The target is EF-hand calcium-binding domain-containing protein 11-like, from Deuterostomia, and the sequence used here may be a single domain of it.

Target sequence: MSSKMATQDKDEEIRQVFLAFDTHCRGFLTLDDLLRAGSLVAPHIPRHRMEAAFREVDSDGDSRVSYRDFEYMMKYSLDDRM

Its binding site is a largely helical surface, with aromatic, aliphatic and methionine side chains alongside several charged ones. The binder is a helical minibinder of 74 residues.

Starting sequence: SRALREIERDFDDLFRRMRRAGAPRLERLTRRRFRAAVRRSGSPAALTFLWIFAEKHFHLLLQEQAARRASGHN

Backbone model:
């Protein structure tokens, strides 16, 4: 009963990329997940930049970036001007 | 700052690669996300995370294109 809600291709794209990072399907990303993805697609980024990026997004300091935190950051209209 | 200029160069390179690969929709979407992130905070750390995401998204698209060529090579 959800066919009416198929309007967010951006949401599906965000979910697909999150799942490519979260190989264990735990609903969150760890630093190791980020480093693994970065070493594959962006090997020229030094580790300390990836660590700083993770720390910035990990607002709770629990070494986890949830799907909700990820989704919030990835929406291109973060100021909600849509 | 130096970190911000470096990430801006990384994004410019990514946009160029997306155009060469024939992915203008992804390039346009990524540019919009980049501009929004700069307006919101401009944090080099947050922009670095966004860039890694965009690179992975582009990598997945390239893998899909390669798989289509291999299966439809007739």
């Amino acid at each position: 009963m959800s066919s009416k809600m198929a309007t967010q291709d951006k949401d599906e794209e965000i979910r697909q990329v999150f799942l490519a990072f979260d190989t264990h399907c735990r609903g969150f990303l760890t630093l190791d997940d980020l480093l693994r993805a970065g070493s594959l697609v962006a090997p020229h980024i030094p580790r300390h930049r990836m660590e700083a990026a993770f720390r910035e997004v990990d607002s709770d300091g629990d070494s986890r970036v949830s799907y909700r935190d990820f989704e919030y950051m990835m929406k291109y209209s973060l100021d909600d001007r849509m | 700052s130096r970190a911000l200029r470096e990430i801006e160069r990384d994004f410019d390179d990514l946009f160029r690669r997306m155009r060469r690969a024939g992915a203008p929709r992804l390039e346009r979407l990524t540019r919009r996300r980049f501009r929004a992130a700069v307006r919101r905070s401009g944090s080099p750390a947050a922009l670095t995370f966004l860039w890694i995401f965009a690179e992975k998204h582009f990598h997945l698209l390239l893998q899909e294109q390669a798989a289509r060529r291999a299966s439809g090579h007739n």

Every structure and every effect on binding described here is computed, not measured. Each variant is made from the working design, the best so far, and compared with it. Replacements are always in the binder.

What does A46E do in helix 3, where Ala46 only grazes the target's Glu56 and Met73?

Result: The variant scores level with the working design. The glutamate brushes target Glu56 and Val57, probably too lightly to matter.

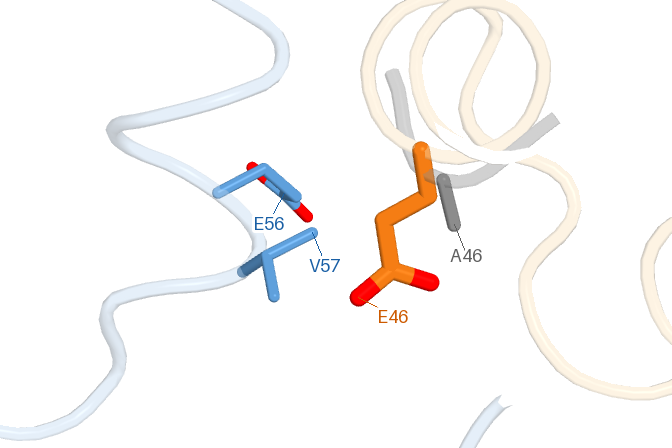
A46E beside target Glu56 and Val57, with the old side chain gray, the new one orange and target residues blue. Each close-up shows one of several predicted models, with close polar atoms joined by dashes; the text counts only contacts that most of the models share.

Arg32 and Arg33 in binder helix 2 both rest against target Tyr76. How does R32E/R33L fare?

Result: It scores below the working design. No reliable bound arrangement is predicted, so contacts cannot explain the drop, and neither replacement can be blamed alone.

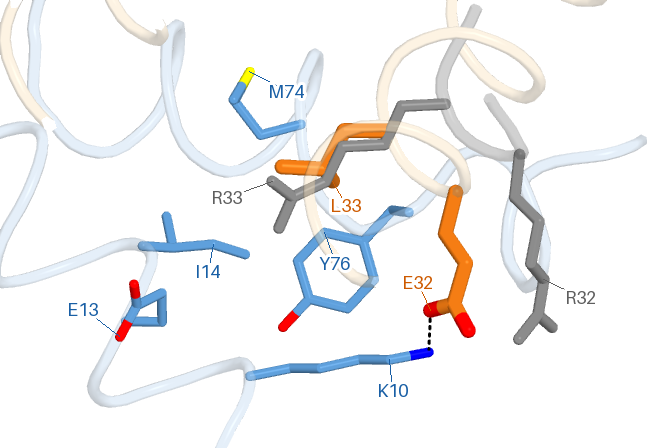
R32E/R33L with target Glu13, Met74 and Tyr76.

In binder helix 1, Ile7 just reaches target Arg49. What follows from I7W?

Result: The score is essentially unchanged. The tryptophan finds no lasting contact with the target, which suggests that its extra surface goes unused.

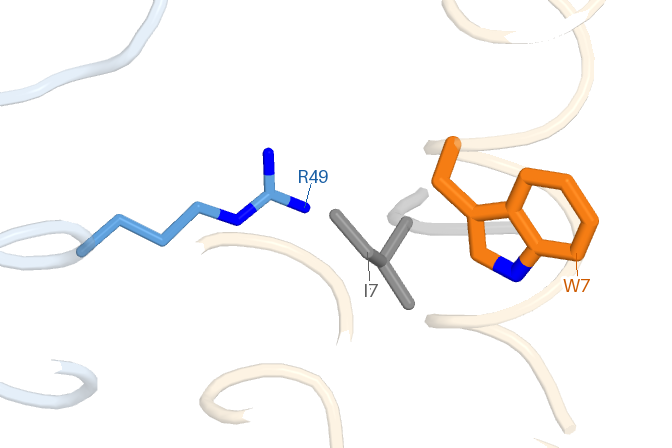
I7W with target Arg49.

What about R32Y/K56N, given that binder Arg32 meets target Tyr76, and Lys56 in helix 3 lies against target Phe21 and Val41?

Result: The pair scores about even with the working design. Tyr32 has no steady partner, and Asn56 keeps only target Val41. The lost contacts may count for little here, or the replacements may offset each other.

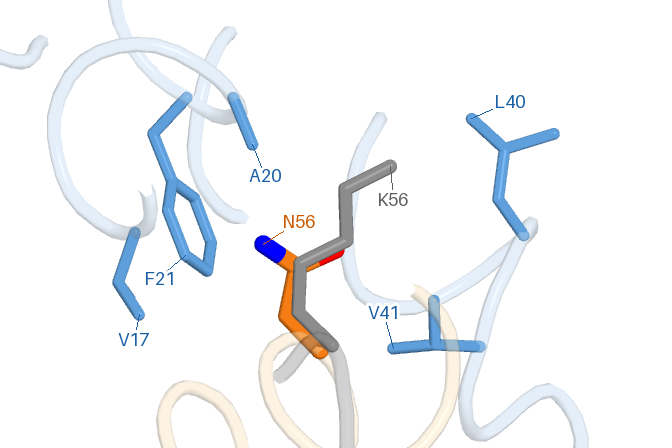
K56N with target Phe21 and Val41.

Leu50 in binder helix 3 touches target Met74. Where does L50Y rank?

Result: It scores much the same. Tyrosine also meets Met74, so either side chain seems able to supply this contact.

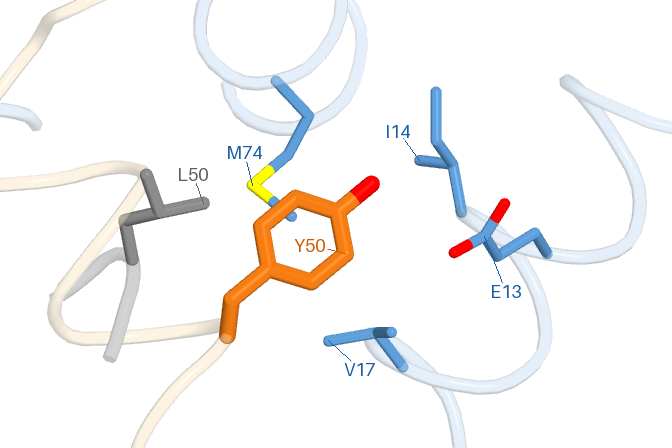
L50Y with target Val17 and Met74.

Phe53 in binder helix 3 sits against the target's Val17, Phe70 and Met74. What happens with F53A?

Result: This variant scores far above the working design and takes its place. Alanine keeps target Phe70 and Met74 and trades Val17 for Phe21. Binder Asp10 gains a hydrogen bond to target His44, and binder Leu50 moves from target Met74 to Met73. The ring probably crowds this hydrophobic patch, whereas a methyl group lets the helix settle.

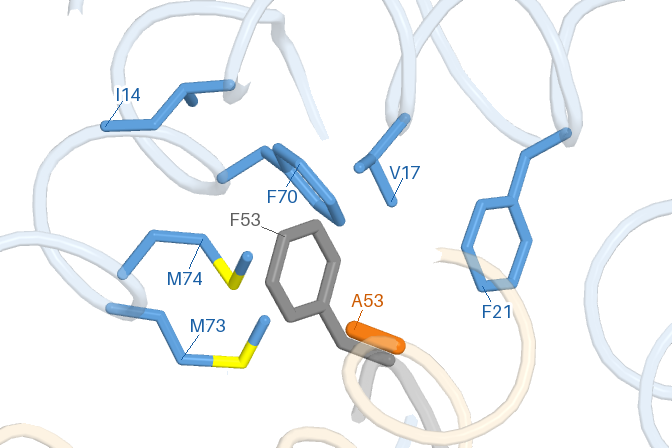
F53A with target Val17, Phe21, Phe70 and Met74.

On the same helix, Phe49 contacts the target's Leu34, Ala53, Phe54, Val57, Val65, Phe70 and Met73, the last shared with binder Leu50. How does F49Y/L50F compare?

Result: It scores far below the working design, and the binder shifts. Tyr49 hydrogen-bonds to the backbone of target Ala53 but loses Phe54, Val57 and Val65, while Phe50 meets target Glu13, Val17 and Met74. A hydroxyl may suit the oily pocket poorly, though its effect is not isolated.

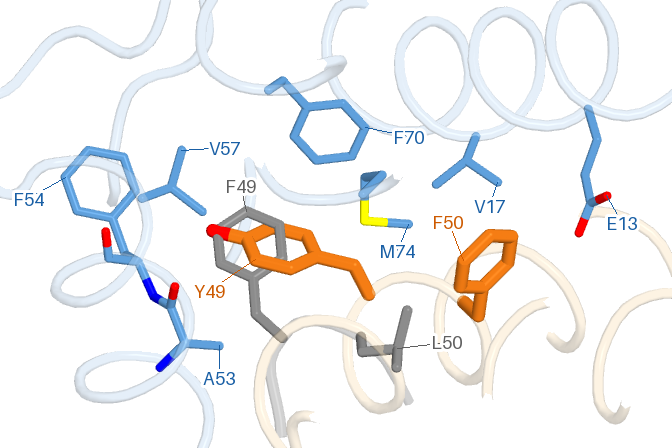
F49Y/L50F with target Ala53, Phe54, Val57 and Met74.

With binder Phe49 in that same pocket, what does F49L do on its own?

Result: The score falls far below that of the working design, with no dependable placement of the binder. Leucine is hydrophobic too, so the pocket probably needs the size and shape of the ring as well.

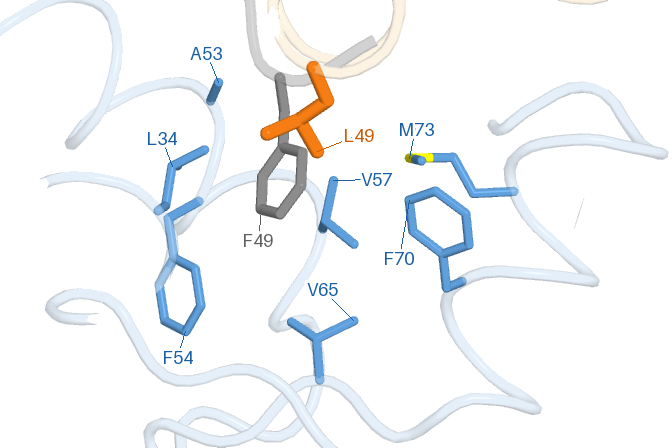
F49L with target Leu34, Phe54, Val65 and Phe70.

Leu29 in binder helix 2 leans on target Tyr76. What is the effect of L29G?

Result: The variant scores far below the working design. Glycine makes no steady contact, and binder Arg32 also loses target Tyr76. Both the missing side chain and glycine's tendency to loosen helices may contribute.

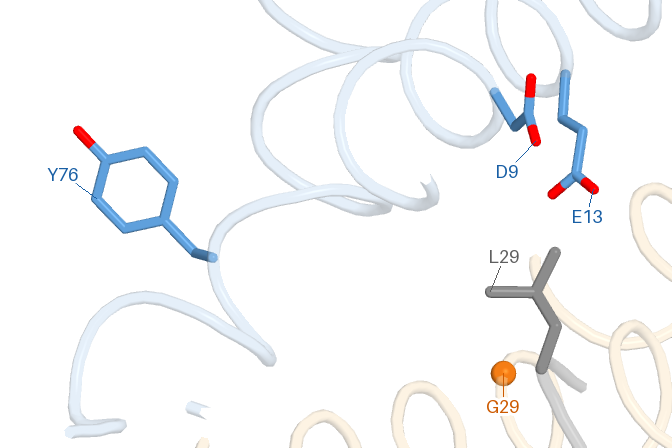
L29G with target Glu13 and Tyr76.

Binder Ala53 touches the target's Phe21, Phe70 and Met74. How does A53Y score?

Result: Below the working design. The binder moves, and tyrosine lies against target Gln16, Val17 and Ala20 instead. As with phenylalanine, the ring appears too large for the space alanine occupies.

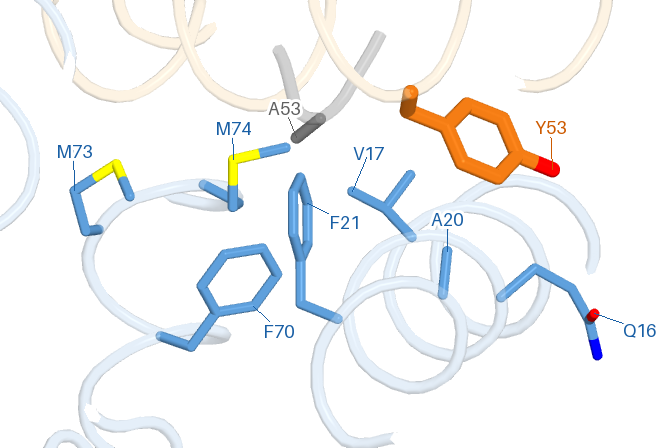
A53Y with target Gln16, Val17, Ala20 and Phe21.

Ser41, in a binder loop, makes only glancing contact with target Glu56. What comes of S41R?

Result: It scores far below the working design. Arginine forms a salt bridge with target Asp79, but the binder is displaced and loses hydrogen bonds to target His44 and the Met74 backbone. The new charge pair apparently cannot make up for the rearrangement.

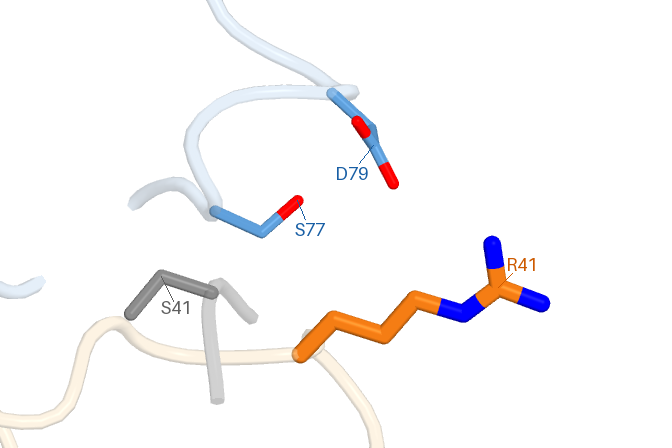
S41R with target Ser77 and Asp79, the old binder laid onto the new pose.

Binder Arg39 in helix 2 forms a salt bridge with target Asp80, and His57 in helix 3 touches target Glu13 and Val17. Where does R39Y/H57Y land?

Result: Its score is far below the working design's. Tyr39 meets target Tyr76, which binder Arg32 loses, and Tyr57 meets target Gln16 and Val17. The lost salt bridge or the added bulk could be responsible; the pair does not separate them.

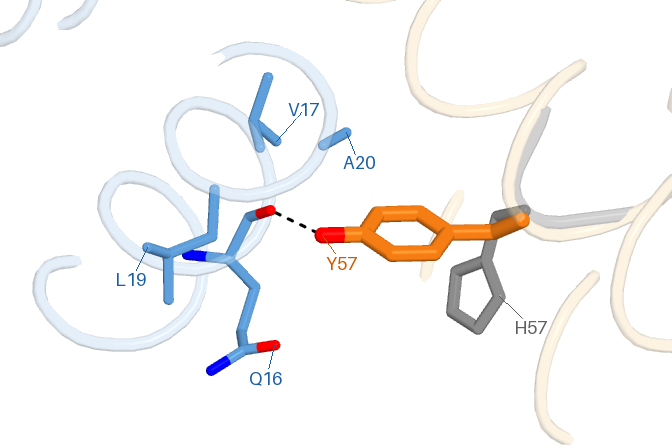
H57Y with target Gln16 and Val17, the old binder laid onto the new pose.

Thr48 in binder helix 3 touches target Ile45 and Ala53 and hydrogen-bonds to target Arg49. What does T48I change?

Result: The variant scores below the working design. Isoleucine reaches the same residues but loses the hydrogen bond, suggesting that threonine's hydroxyl matters.

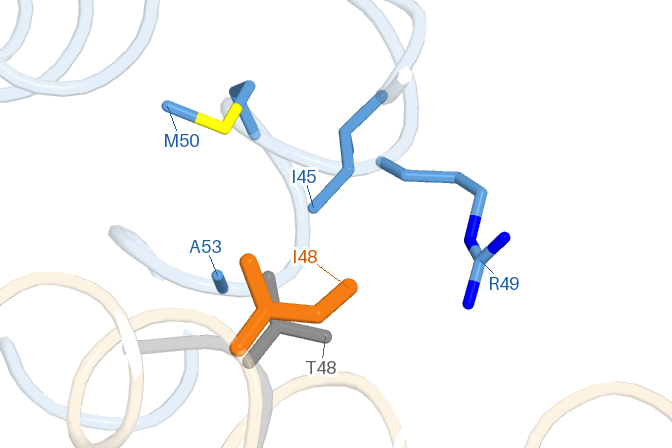
T48I with target Ile45, Arg49 and Ala53.

Arg25 in binder helix 2 has no steady target contact in the working design. What happens with R25Q?

Result: It scores below the working design. Glutamine has no steady partner either, yet the binder shifts and helix 2 loses contacts with target Tyr72, Met74 and Tyr76. Contacts at position 25 do not explain why.

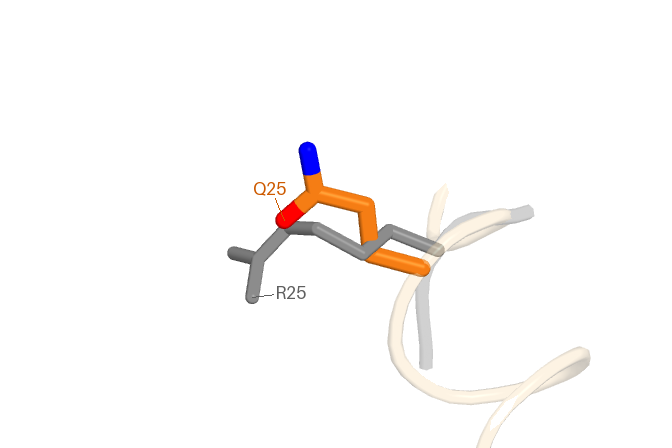
R25Q, with the old binder laid onto the new pose.

Binder Ile7 skims target Arg49, while binder Lys56 now lies against target Ala20, Phe21 and Ala37. How does I7V/K56V fare?

Result: The pair scores above the working design, and both replacements are carried forward. Val7 remains marginal, Val56 fits against target Val17, Phe21 and Val41, and binder Asp10 gains a salt bridge with target Arg49. Valine plausibly suits that nonpolar patch better than lysine, but the credit belongs to the pair.

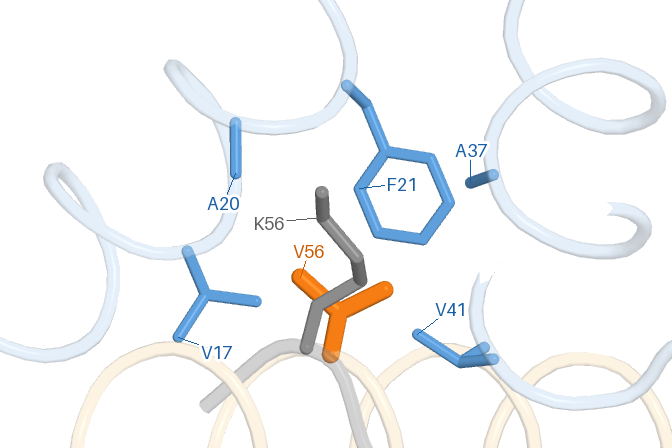
K56V with target Val17, Phe21 and Val41.

Trp51 in binder helix 3 covers the target loop residues Ala42, His44 and Ile45. What does W51Y do?

Result: Scoring above the working design, this variant succeeds it. Tyrosine keeps target His44 and Ile45, and binder Thr48 and Ile52 both regain Ile45. The smaller ring may let its neighbours approach the loop.

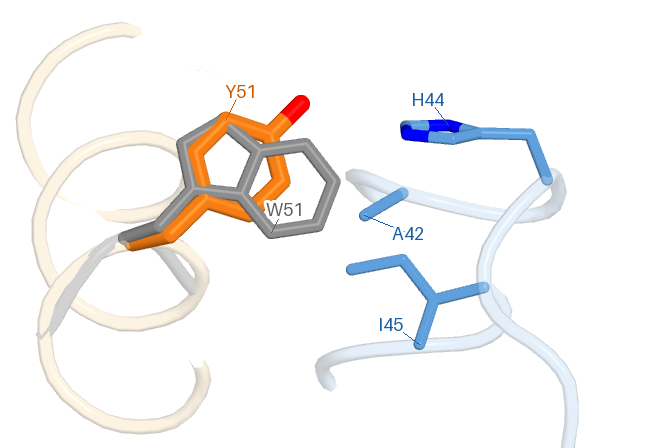
W51Y with target Ala42, His44 and Ile45.

With binder Tyr51 on that loop and binder Val56 against target Val17, Phe21 and Val41, what about Y51V/V56I?

Result: It scores below the working design. Ile56 keeps valine's partners and adds target Ala37, but Val51 hardly reaches target Ile45, and binder Asp10 loses its hydrogen bond to target His44. Uncovering the loop is a likely cause, although neither replacement is tested alone.

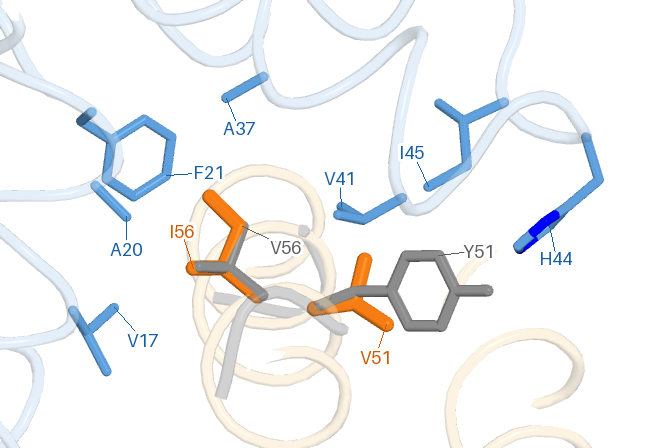
Y51V/V56I with target Phe21, Ala37, His44 and Ile45.

Binder Leu50 rests on target Met73. How does L50I compare?

Result: It scores on a par with the working design, which keeps leucine. Isoleucine holds the same contact, and although binder Phe49 loses some packing, position 50 again appears tolerant.

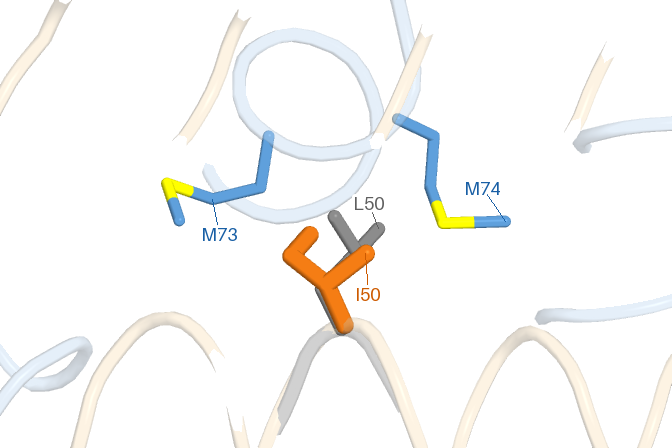
L50I with target Met73 and Met74.

The best design overall carries I7V/W51Y/F53A/K56V. It scores far above the start, and its interface is predicted with confidence.

Final sequence: SRALREVERDFDDLFRRMRRAGAPRLERLTRRRFRAAVRRSGSPAALTFLYIAAEVHFHLLLQEQAARRASGHN

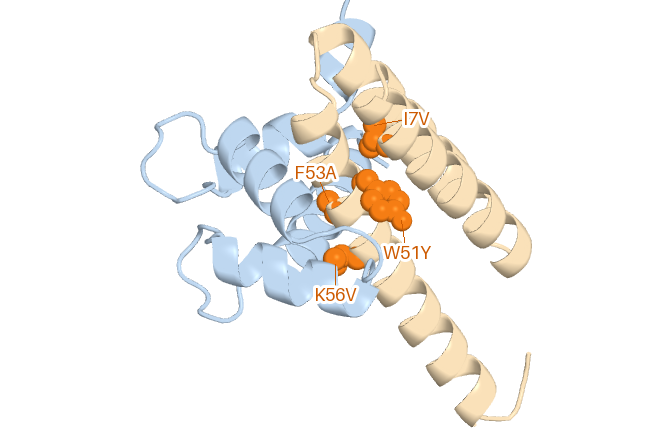
The final complex, target pale blue and binder pale orange, with the side chains changed by I7V/W51Y/F53A/K56V as orange spheres.

What, then, does this target want from a binder? The predictions favor a hydrophobic face on helix 3 with carefully matched sizes: phenylalanine at 49 in the main pocket, Ile52 beside it, and a small alanine at 53. They favor tyrosine at 51 against the target's His44 and Ile45, and threonine at 48 to hydrogen-bond with target Arg49. Valine at 56 is favored in combination with valine at 7.

Around this core, the favored design keeps Asp10 paired with target His44 and Arg49, Leu29 against target Tyr76, and Arg33 and Arg40 hydrogen-bonded to the target backbone. Binder positions 7, 46 and 50 allow some variation. The predictions disfavor large rings at 53, leucine at 49, isoleucine at 48, glycine at 29, arginine at 41 and glutamine at 25, as well as the pairs R32E/R33L, F49Y/L50F, R39Y/H57Y and Y51V/V56I.